Fitting a minibinder to the GRAM domain of human FAN

The site on the GRAM domain of human protein FAN poses a mixed chemical problem: oily side chains to cover, charged groups beside them, and a strand whose backbone offers hydrogen bonds. An 89-residue minibinder approaches it with two helices and a strand of its own.

Target sequence: RLARTSFDKNRFQNISEKLHMECKAEMVTPLVTNPGHVCITDTNLYFQPLNGYPKPVVQITLQDVRRIYKRR

Starting binder: SDKLIKKILKTIKKLLKKFLKKNGIDESDDEIEKKAELILDIIIFLAFYLDPDDGEEKIARVTVPLKKGKTVTFTFTIDPDDDFTMTAN

The two are predicted to dock like this:
Amino acid sequence: RLARTSFDKNRFQNISEKLHMECKAEMVTPLVTNPGHVCITDTNLYFQPLNGYPKPVVQITLQDVRRIYKRR
Amino acid sequence: SDKLIKKILKTIKKLLKKFLKKNGIDESDDEIEKKAELILDIIIFLAFYLDPDDGEEKIARVTVPLKKGKTVTFTFTIDPDDDFTMTAN
Repeated sequence: RLARTSFDKNRFQNISEKLHMECKAEMVTPLVTNPGHVCITDTNLYFQPLNGYPKPVVQITLQDVRRIYKRR
Repeated sequence: SDKLIKKILKTIKKLLKKFLKKNGIDESDDEIEKKAELILDIIIFLAFYLDPDDGEEKIARVTVPLKKGKTVTFTFTIDPDDDFTMTAN
């Protein structure tokens, strides 16, 4: 079972956003692992790093995520 | 490109469906499609937004909760030529 990590839903841009998925994720390079907690709502993706110092939650709209791969 | 993204999504759906069947988890095709699209968004974010350097191989790993207290972990690897591999465990 994936244990839910704490993510403060008050940090959503709009408190009425509908949560679609919460999960753990990581990006791995040959030298560095960047683990974090992901929340996807109906409009946004939020990523909270777990790398041991305070970092702001990374926020991006789902529209912009999908634009990234089209641009490539 | 649209071709690359469609191939990645198709692979996510195939692996998810296989994993769910192997683990006795019943989900509709609509639930699988929706979940696969969310997993795709996360993979694109991890592989291309968080580290925009396209000169090296990239690895993204996503651990998704499922019914019956199970999880599945997708491991996505893509090289600079847009050749990718993926596993679900």

All structures, and all gains or losses in binding, are computed rather than measured. Each mutant is made from the best design so far and compared with it, and its mutations are dropped unless stated otherwise. Mutated residues always belong to the binder, and the residues they touch to the target.

The first mutant has aspartate in place of Ile42, tryptophan in place of Leu46 and asparagine in place of Val64. The originals touch target Val38 and Ile40, Ala25 and Glu26, and Met21, respectively. Does it bind better?

Prediction: No, far worse. No reliable pose emerges, plausibly because charge, bulk and polarity disturb three nonpolar contacts at once.

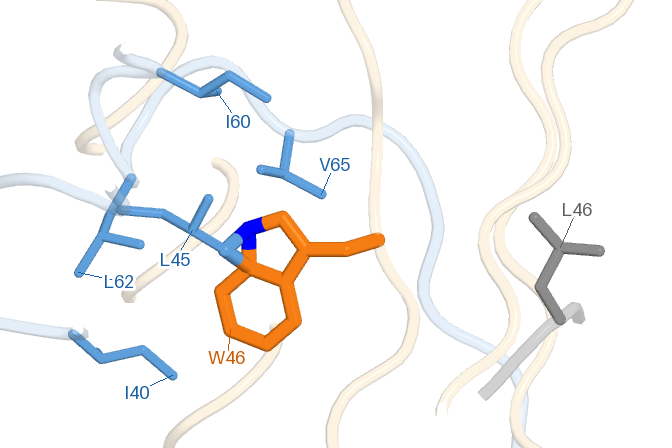
Tryptophan in place of Leu46 near target Leu45 and Ile60, with the old binder overlaid on the new pose (old side chain gray, new orange, target blue). Here and below, any dashes link polar atoms that lie close in one sampled model; the text counts only contacts that most of the models share.

Next come arginine in place of Lys3, which has no lasting contact, tyrosine in place of Leu50, on target Phe47, and threonine in place of Ile59, on Val28. Is complex formation favoured or disfavoured?

Prediction: Favoured, and all three carry forward. Tyr50 keeps Phe47 and reaches Asn34, while Thr59 retains only the backbone bond to Val28. The ring's longer reach may explain the gain.

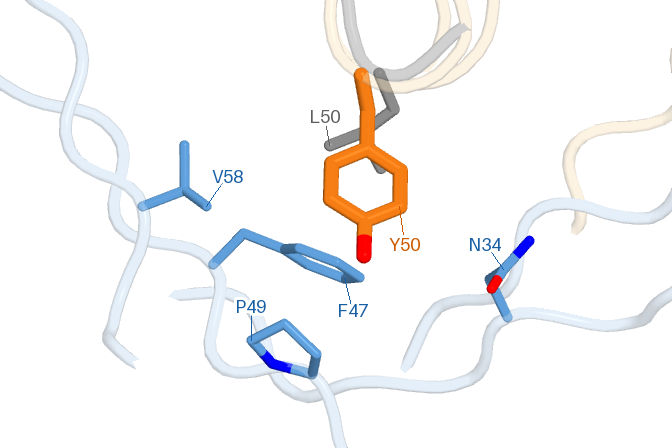
Tyrosine in place of Leu50, beside target Asn34 and Phe47.

Binder Ile42 rests on Val38 and Ile40, Phe48 on Ile68 and Arg72, and Glu57 grazes Pro30. What is the effect of threonine, tyrosine and arginine in their respective places?

Prediction: Neutral. Thr42 loses Ile40, and Tyr48 trades Ile68 for a hydrogen bond to Arg72, perhaps in compensation.

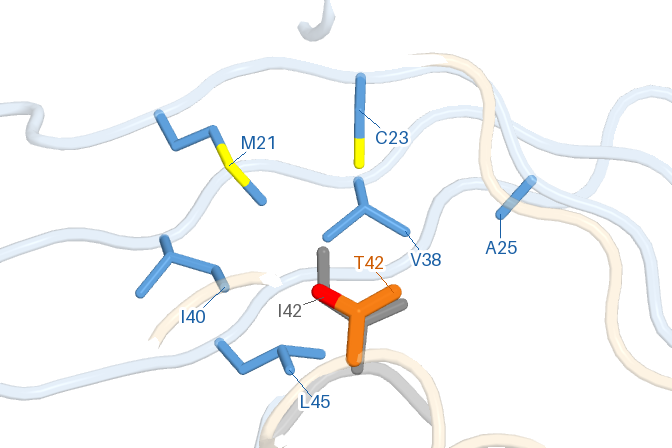
Threonine in place of Ile42, near target Val38 and Ile40.

Take valine in place of Ile42, leucine in place of Tyr50, which touches Asn34 and Phe47, and proline in place of Asp54, which pairs with Arg72. Is this a poorer binder?

Prediction: Yes, poorer. Val42 keeps its neighbours, but the Asn34 contact and salt bridge vanish. Losing the tyrosine is a likely cause.

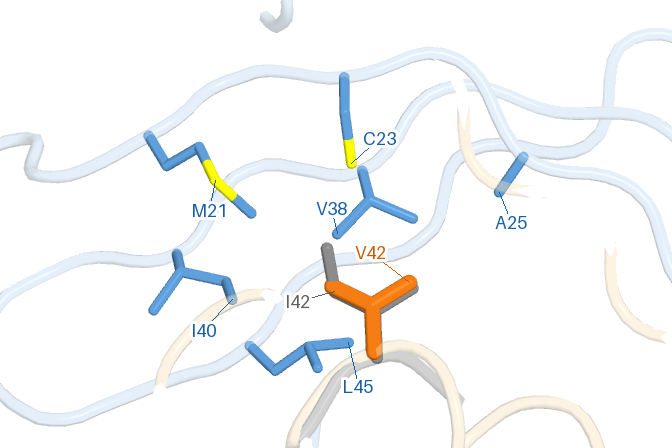
Valine in place of Ile42, near target Cys23, Val38 and Ile40.

Binder Leu38 covers His20, Met21 and Ile40; Asp41 pairs with Arg66; Ile44 meets Val65, Ile68 and Tyr69; Lys58 touches Met27. What follows from aspartate, leucine, tyrosine and glutamine in their respective places?

Prediction: A steep decline. Asp38 loses His20, the Arg66 salt bridge goes, and Tyr44 shifts toward Arg72. A carboxylate against oily Met21 and Ile40 may be costly.

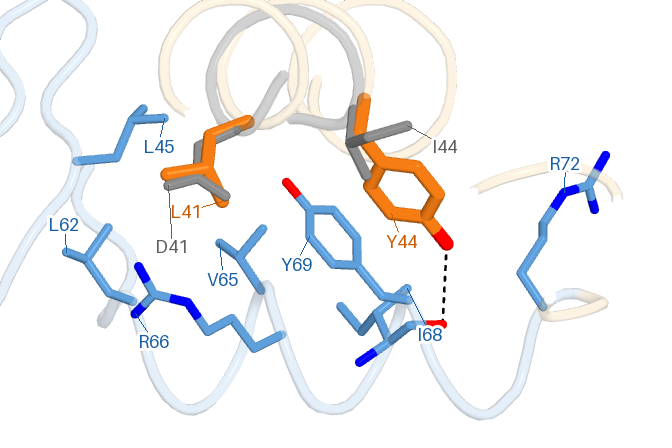
Leucine in place of Asp41 and tyrosine in place of Ile44, near target Arg66, Ile68 and Tyr69.

Now try glutamine in place of Asp54, isoleucine in place of Lys58, phenylalanine in place of Thr59 and asparagine in place of Asp79. The first three contact Arg72, Met27 and Val28, respectively. Does binding rise?

Prediction: No, it stays about the same. Phe59 adds packing against Val28, possibly offsetting the lost salt bridge at position 54.

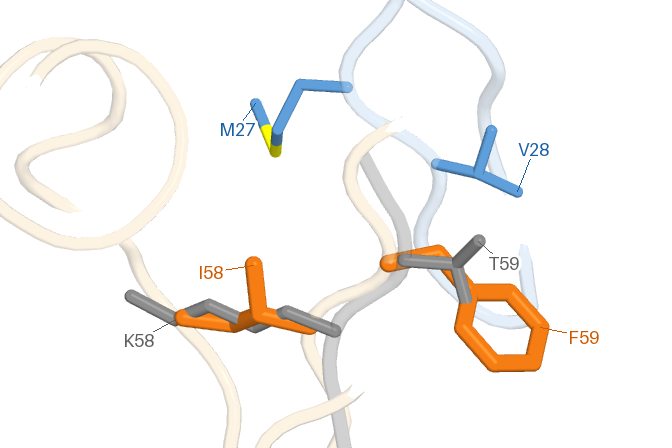
Phenylalanine in place of Thr59 and isoleucine in place of Lys58, beside target Met27 and Val28.

Binder Ile5 touches Tyr69, Ile39 grazes Met21, Ile44 lies against the target helix, and Phe45 meets Leu45, Phe47, Val58 and Ile60. Do serine, threonine, phenylalanine and valine in their respective places favour the complex?

Prediction: Formation is essentially unaffected. Val45 gives up Phe47 and Val58 but finds Val65, and Phe44 reaches Arg72, suggesting that bulk can be redistributed here.

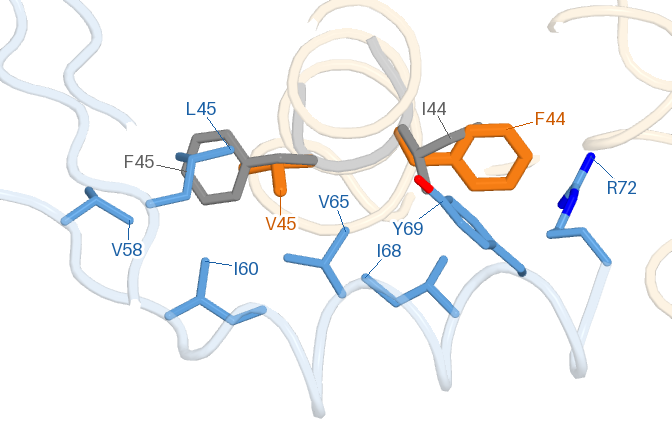
Valine in place of Phe45 and phenylalanine in place of Ile44, near target Ile60, Val65 and Ile68.

On the same binder helix, what is the effect of tyrosine in place of Ile39, near Met21, phenylalanine in place of Ile42, on Val38 and Ile40, and threonine in place of Ile44, on Ile68 and its neighbours?

Prediction: Strongly negative. The binder cannot be placed with confidence. The space at position 42 may be too tight for a ring, though no mutation is isolated.

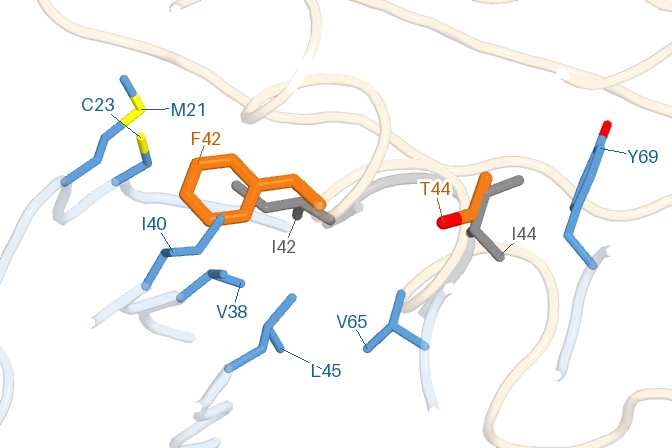
Phenylalanine in place of Ile42 and threonine in place of Ile44, near target Val38, Ile40 and Val65.

Consider lysine in place of Asp30, isoleucine in place of Asp41, asparagine in place of Asp51 and arginine in place of Glu57. Only Asp41 has firm contacts, with Val65, Arg66 and Tyr69. Is this mutant poorer?

Prediction: No, equivalent. Ile41 lies against Ile40 and Val65, so nonpolar packing may substitute for polar bonds.

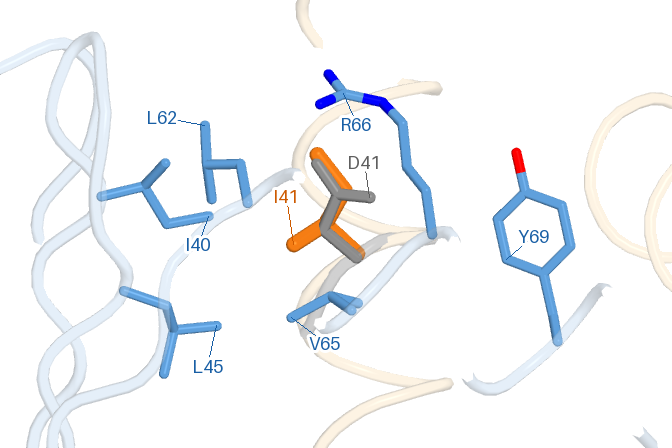
Isoleucine in place of Asp41, near target Ile40, Val65 and Arg66.

Along the binder strand, Thr59 and Thr63 make backbone bonds to Val28 and Lys24, and Pro65 grazes Glu22 and Cys23. What follows from leucine, glutamate and histidine in their respective places?

Prediction: A large decline. No dependable pose remains. Strand pairing may be disrupted, but the contacts do not reveal how.

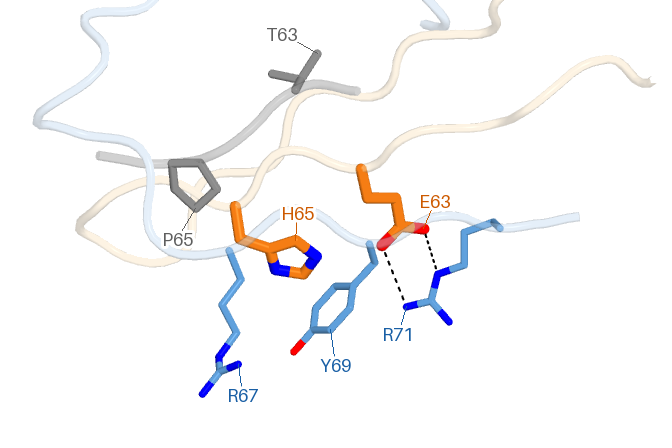
Histidine in place of Pro65 and glutamate in place of Thr63, near target Arg67, Tyr69 and Arg71, with the old binder overlaid on the new pose.

Binder Glu37 has no regular partner, Leu38 covers His20, Met21 and Ile40, Ala47 grazes Met27, and Tyr50 meets Asn34 and Phe47. Do arginine, glutamate, valine and glutamate in their respective places improve binding?

Prediction: No, it worsens. Glu38 keeps only Met21, and Glu50 loses both partners. Acids probably suit these largely nonpolar patches poorly.

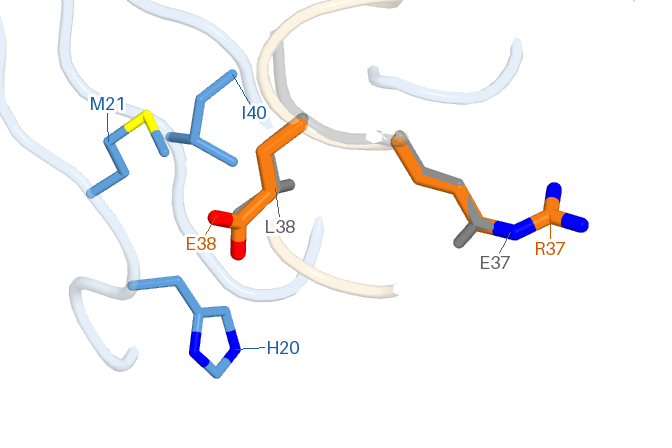
Glutamate in place of Leu38 and arginine in place of Glu37, near target His20, Met21 and Ile40.

Binder Phe48 touches Ile68 and Arg72, Lys58 touches Met27, and Pro65 skims Cys23. Is the complex favoured by tryptophan, valine and isoleucine in their respective places?

Prediction: Neither favoured nor disfavoured. Trp48 holds the same partners and Val58 adds Thr29, so coverage probably changes little.

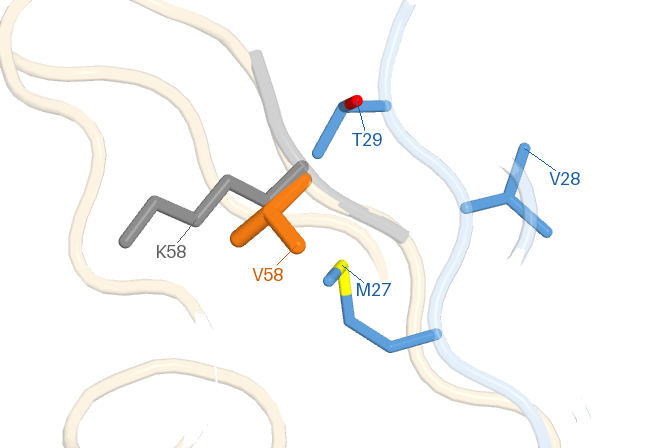
Valine in place of Lys58, beside target Met27 and Thr29.

Take glutamate in place of Asp41, threonine in place of Ile42, valine in place of Ala47 and proline in place of Asp54. The two aspartates pair with Arg66 and Arg72. What is the effect?

Prediction: Neutral. Glu41 preserves its salt bridge, while Thr42 loses Ile40 and Pro54 loses Arg72. Those two contacts appear dispensable.

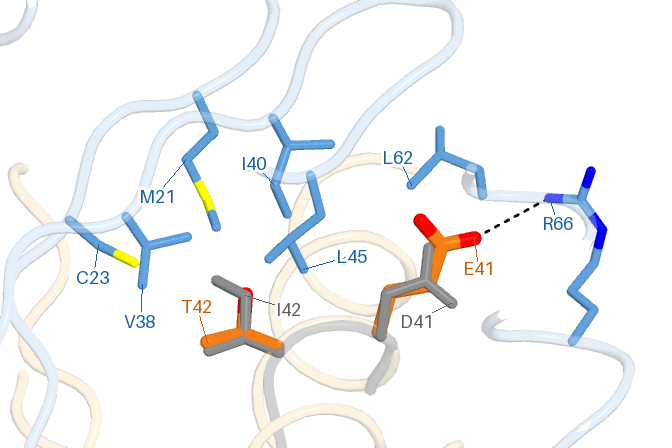
Threonine in place of Ile42 and glutamate in place of Asp41, near target Val38 and Arg66.

Binder Asp54 pairs with Arg72, Thr59 bonds to Val28, and Val62 skims the target strand. Do glutamine, tyrosine and leucine in their respective places make a poorer binder?

Prediction: No, an equivalent one. Tyr59 leans on Val28 and Leu62 on Cys23 and Ala25, perhaps balancing lost contacts with Arg72.

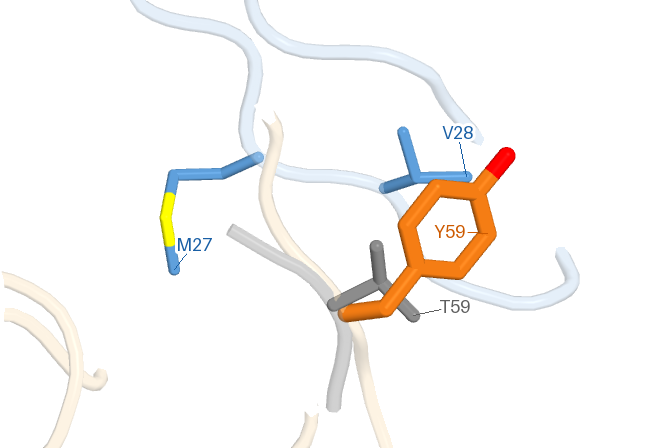
Tyrosine in place of Thr59, beside target Met27 and Val28.

Binder Leu46 touches Met27 and Phe47, Ala47 grazes Met27, Phe48 meets Ile68 and Arg72, and Thr63 bonds to Lys24. What follows from tyrosine, valine, glutamine and methionine in their respective places?

Prediction: Decline. Tyr46 gains hydrogen bonds to the backbone of Met27 and Asn34, and Met63 adds packing, but several Arg72 contacts go. Crowding at position 46 is possible; the contacts alone do not settle it.

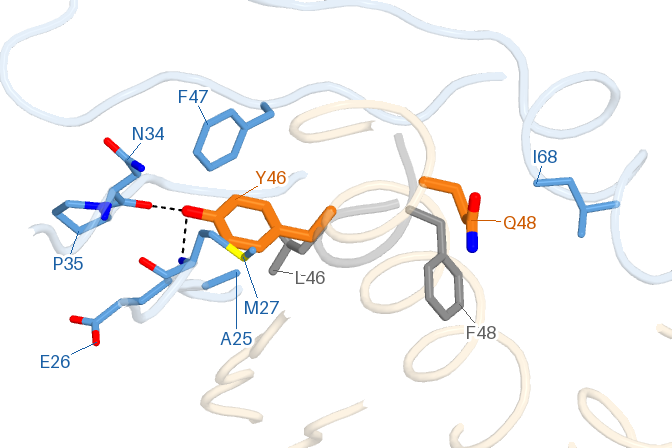
Tyrosine in place of Leu46 and glutamine in place of Phe48, near target Met27, Asn34 and Ile68.

Now try asparagine in place of Leu38, threonine in place of Gly55, isoleucine in place of Glu56 and valine in place of Phe76. Only Leu38 is firmly engaged, on His20, Met21 and Ile40. Does binding rise?

Prediction: Yes, slightly, and all four carry forward. Asn38 keeps Met21 and Ile40 without bringing a charge, and Ile56 adds a contact with Thr29 that may help.

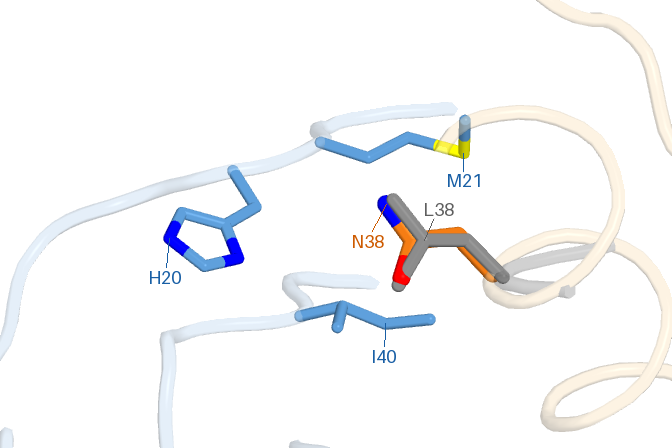
Asparagine in place of Leu38, near target His20, Met21 and Ile40.

Binder Leu4 lies off the interface, Ile42 rests on Val38 and Ile40, and Val62 skims Cys23 to Ala25. Do glutamate, tyrosine and glutamate in their respective places favour or disfavour the complex?

Prediction: It is strongly disfavoured. No convincing pose is found, again consistent with too little room for a ring at position 42.

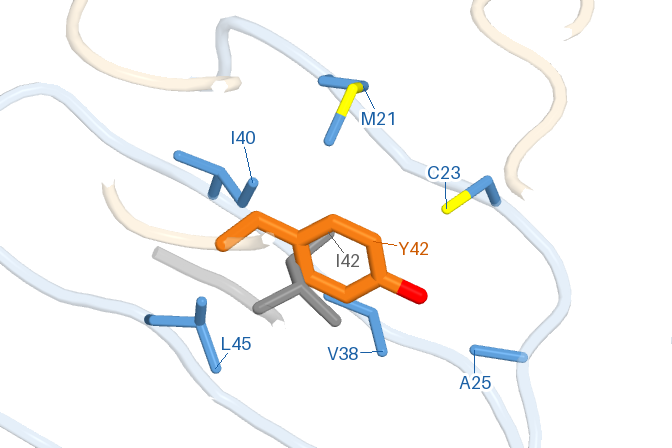
Tyrosine in place of Ile42, near target Val38 and Ile40.

Binder Ile39 now touches Met21, Asp41 meets Leu62 and Arg66, Ile42 covers Val38 and Ile40, and Glu57 grazes Thr29. What is the effect of isoleucine in place of Asp41 and threonine in place of the other three?

Prediction: Neutral. Thr39 and Thr42 make less contact, while Ile41 sits on Leu62 and Val65, perhaps making up for the salt bridge.

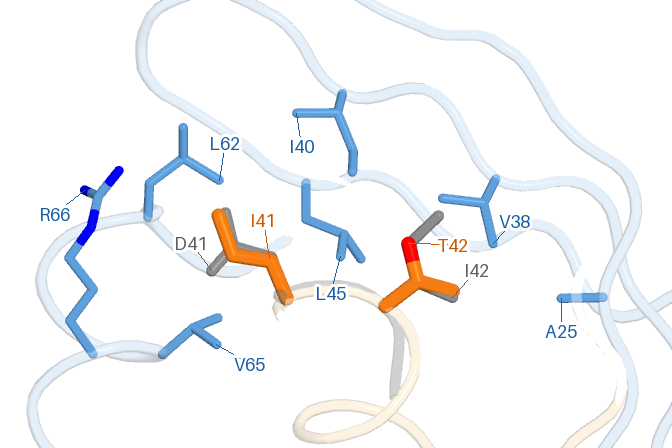
Threonine in place of Ile42 and isoleucine in place of Asp41, near target Val38, Leu62 and Val65.

Binder Lys10 has no lasting contact, Ile39 touches Met21, Asp51 grazes Thr29, and Lys58 meets Met27. Do proline, threonine, asparagine and threonine in their respective places make a poorer binder?

Prediction: No, a better one, and all four are kept. Binder Asn51 and Tyr50 join Thr58 around Met27. Enclosing this methionine with uncharged groups may help, although no single mutation can take the credit.

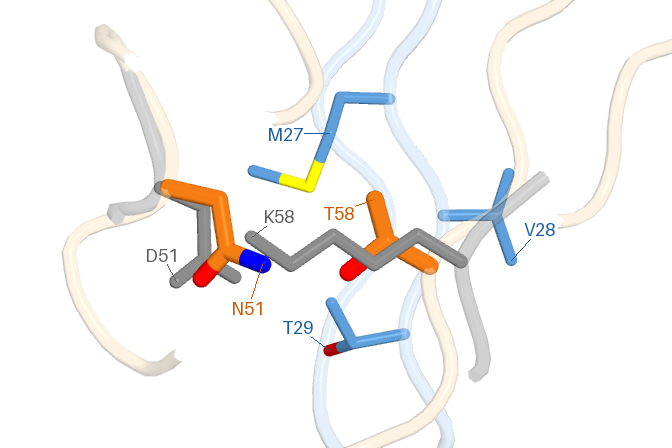
Threonine in place of Lys58 and asparagine in place of Asp51, beside target Met27 and Thr29.

This last mutant is the best design overall, predicted to bind far better than the start.

Final binder: SDRLIKKILPTIKKLLKKFLKKNGIDESDDEIEKKAENTLDIIIFLAFYYNPDDTIETTARVTVPLKKGKTVTFTVTIDPDDDFTMTAN

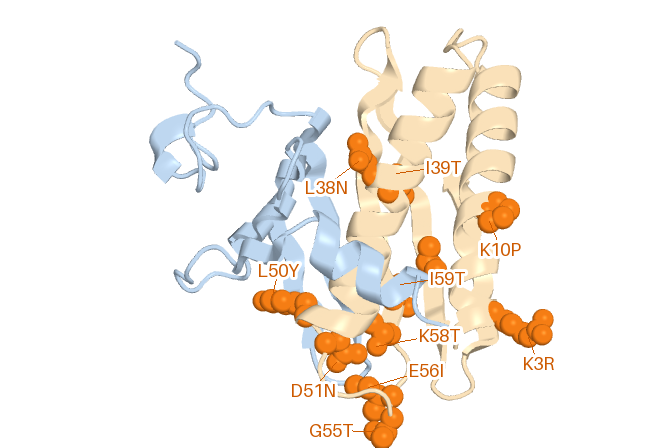
The final complex, with the target pale blue, the binder pale orange and side chains that differ from the start as orange spheres.

The predictions favour a binder with a largely nonpolar helix face beside a paired strand. On the helix, Ile42 covers target Val38 and Ile40, Leu46 meets Met27 and Phe47, and Ile44, Phe45, Phe48 and Tyr49 cover the patch around Ile60 and Ile68, with some freedom in size. Position 50 favours tyrosine, reaching Met27, Asn34 and Phe47. Position 41 accepts an acid for Arg66 or isoleucine for nearby packing, and uncharged residues at 51, 56 and 58 suit Met27 and Thr29. Binder positions 59, 61 and 63 supply backbone bonds to Val28, Glu26 and Lys24, with varied side chains tolerated at 59.

Since every mutant combines several changes, the cautions are inferences. The predictions favour keeping position 42 compact and uncharged, and avoiding acids at 38 and 50, large rings at 46, and glutamate at strand positions 62 and 63.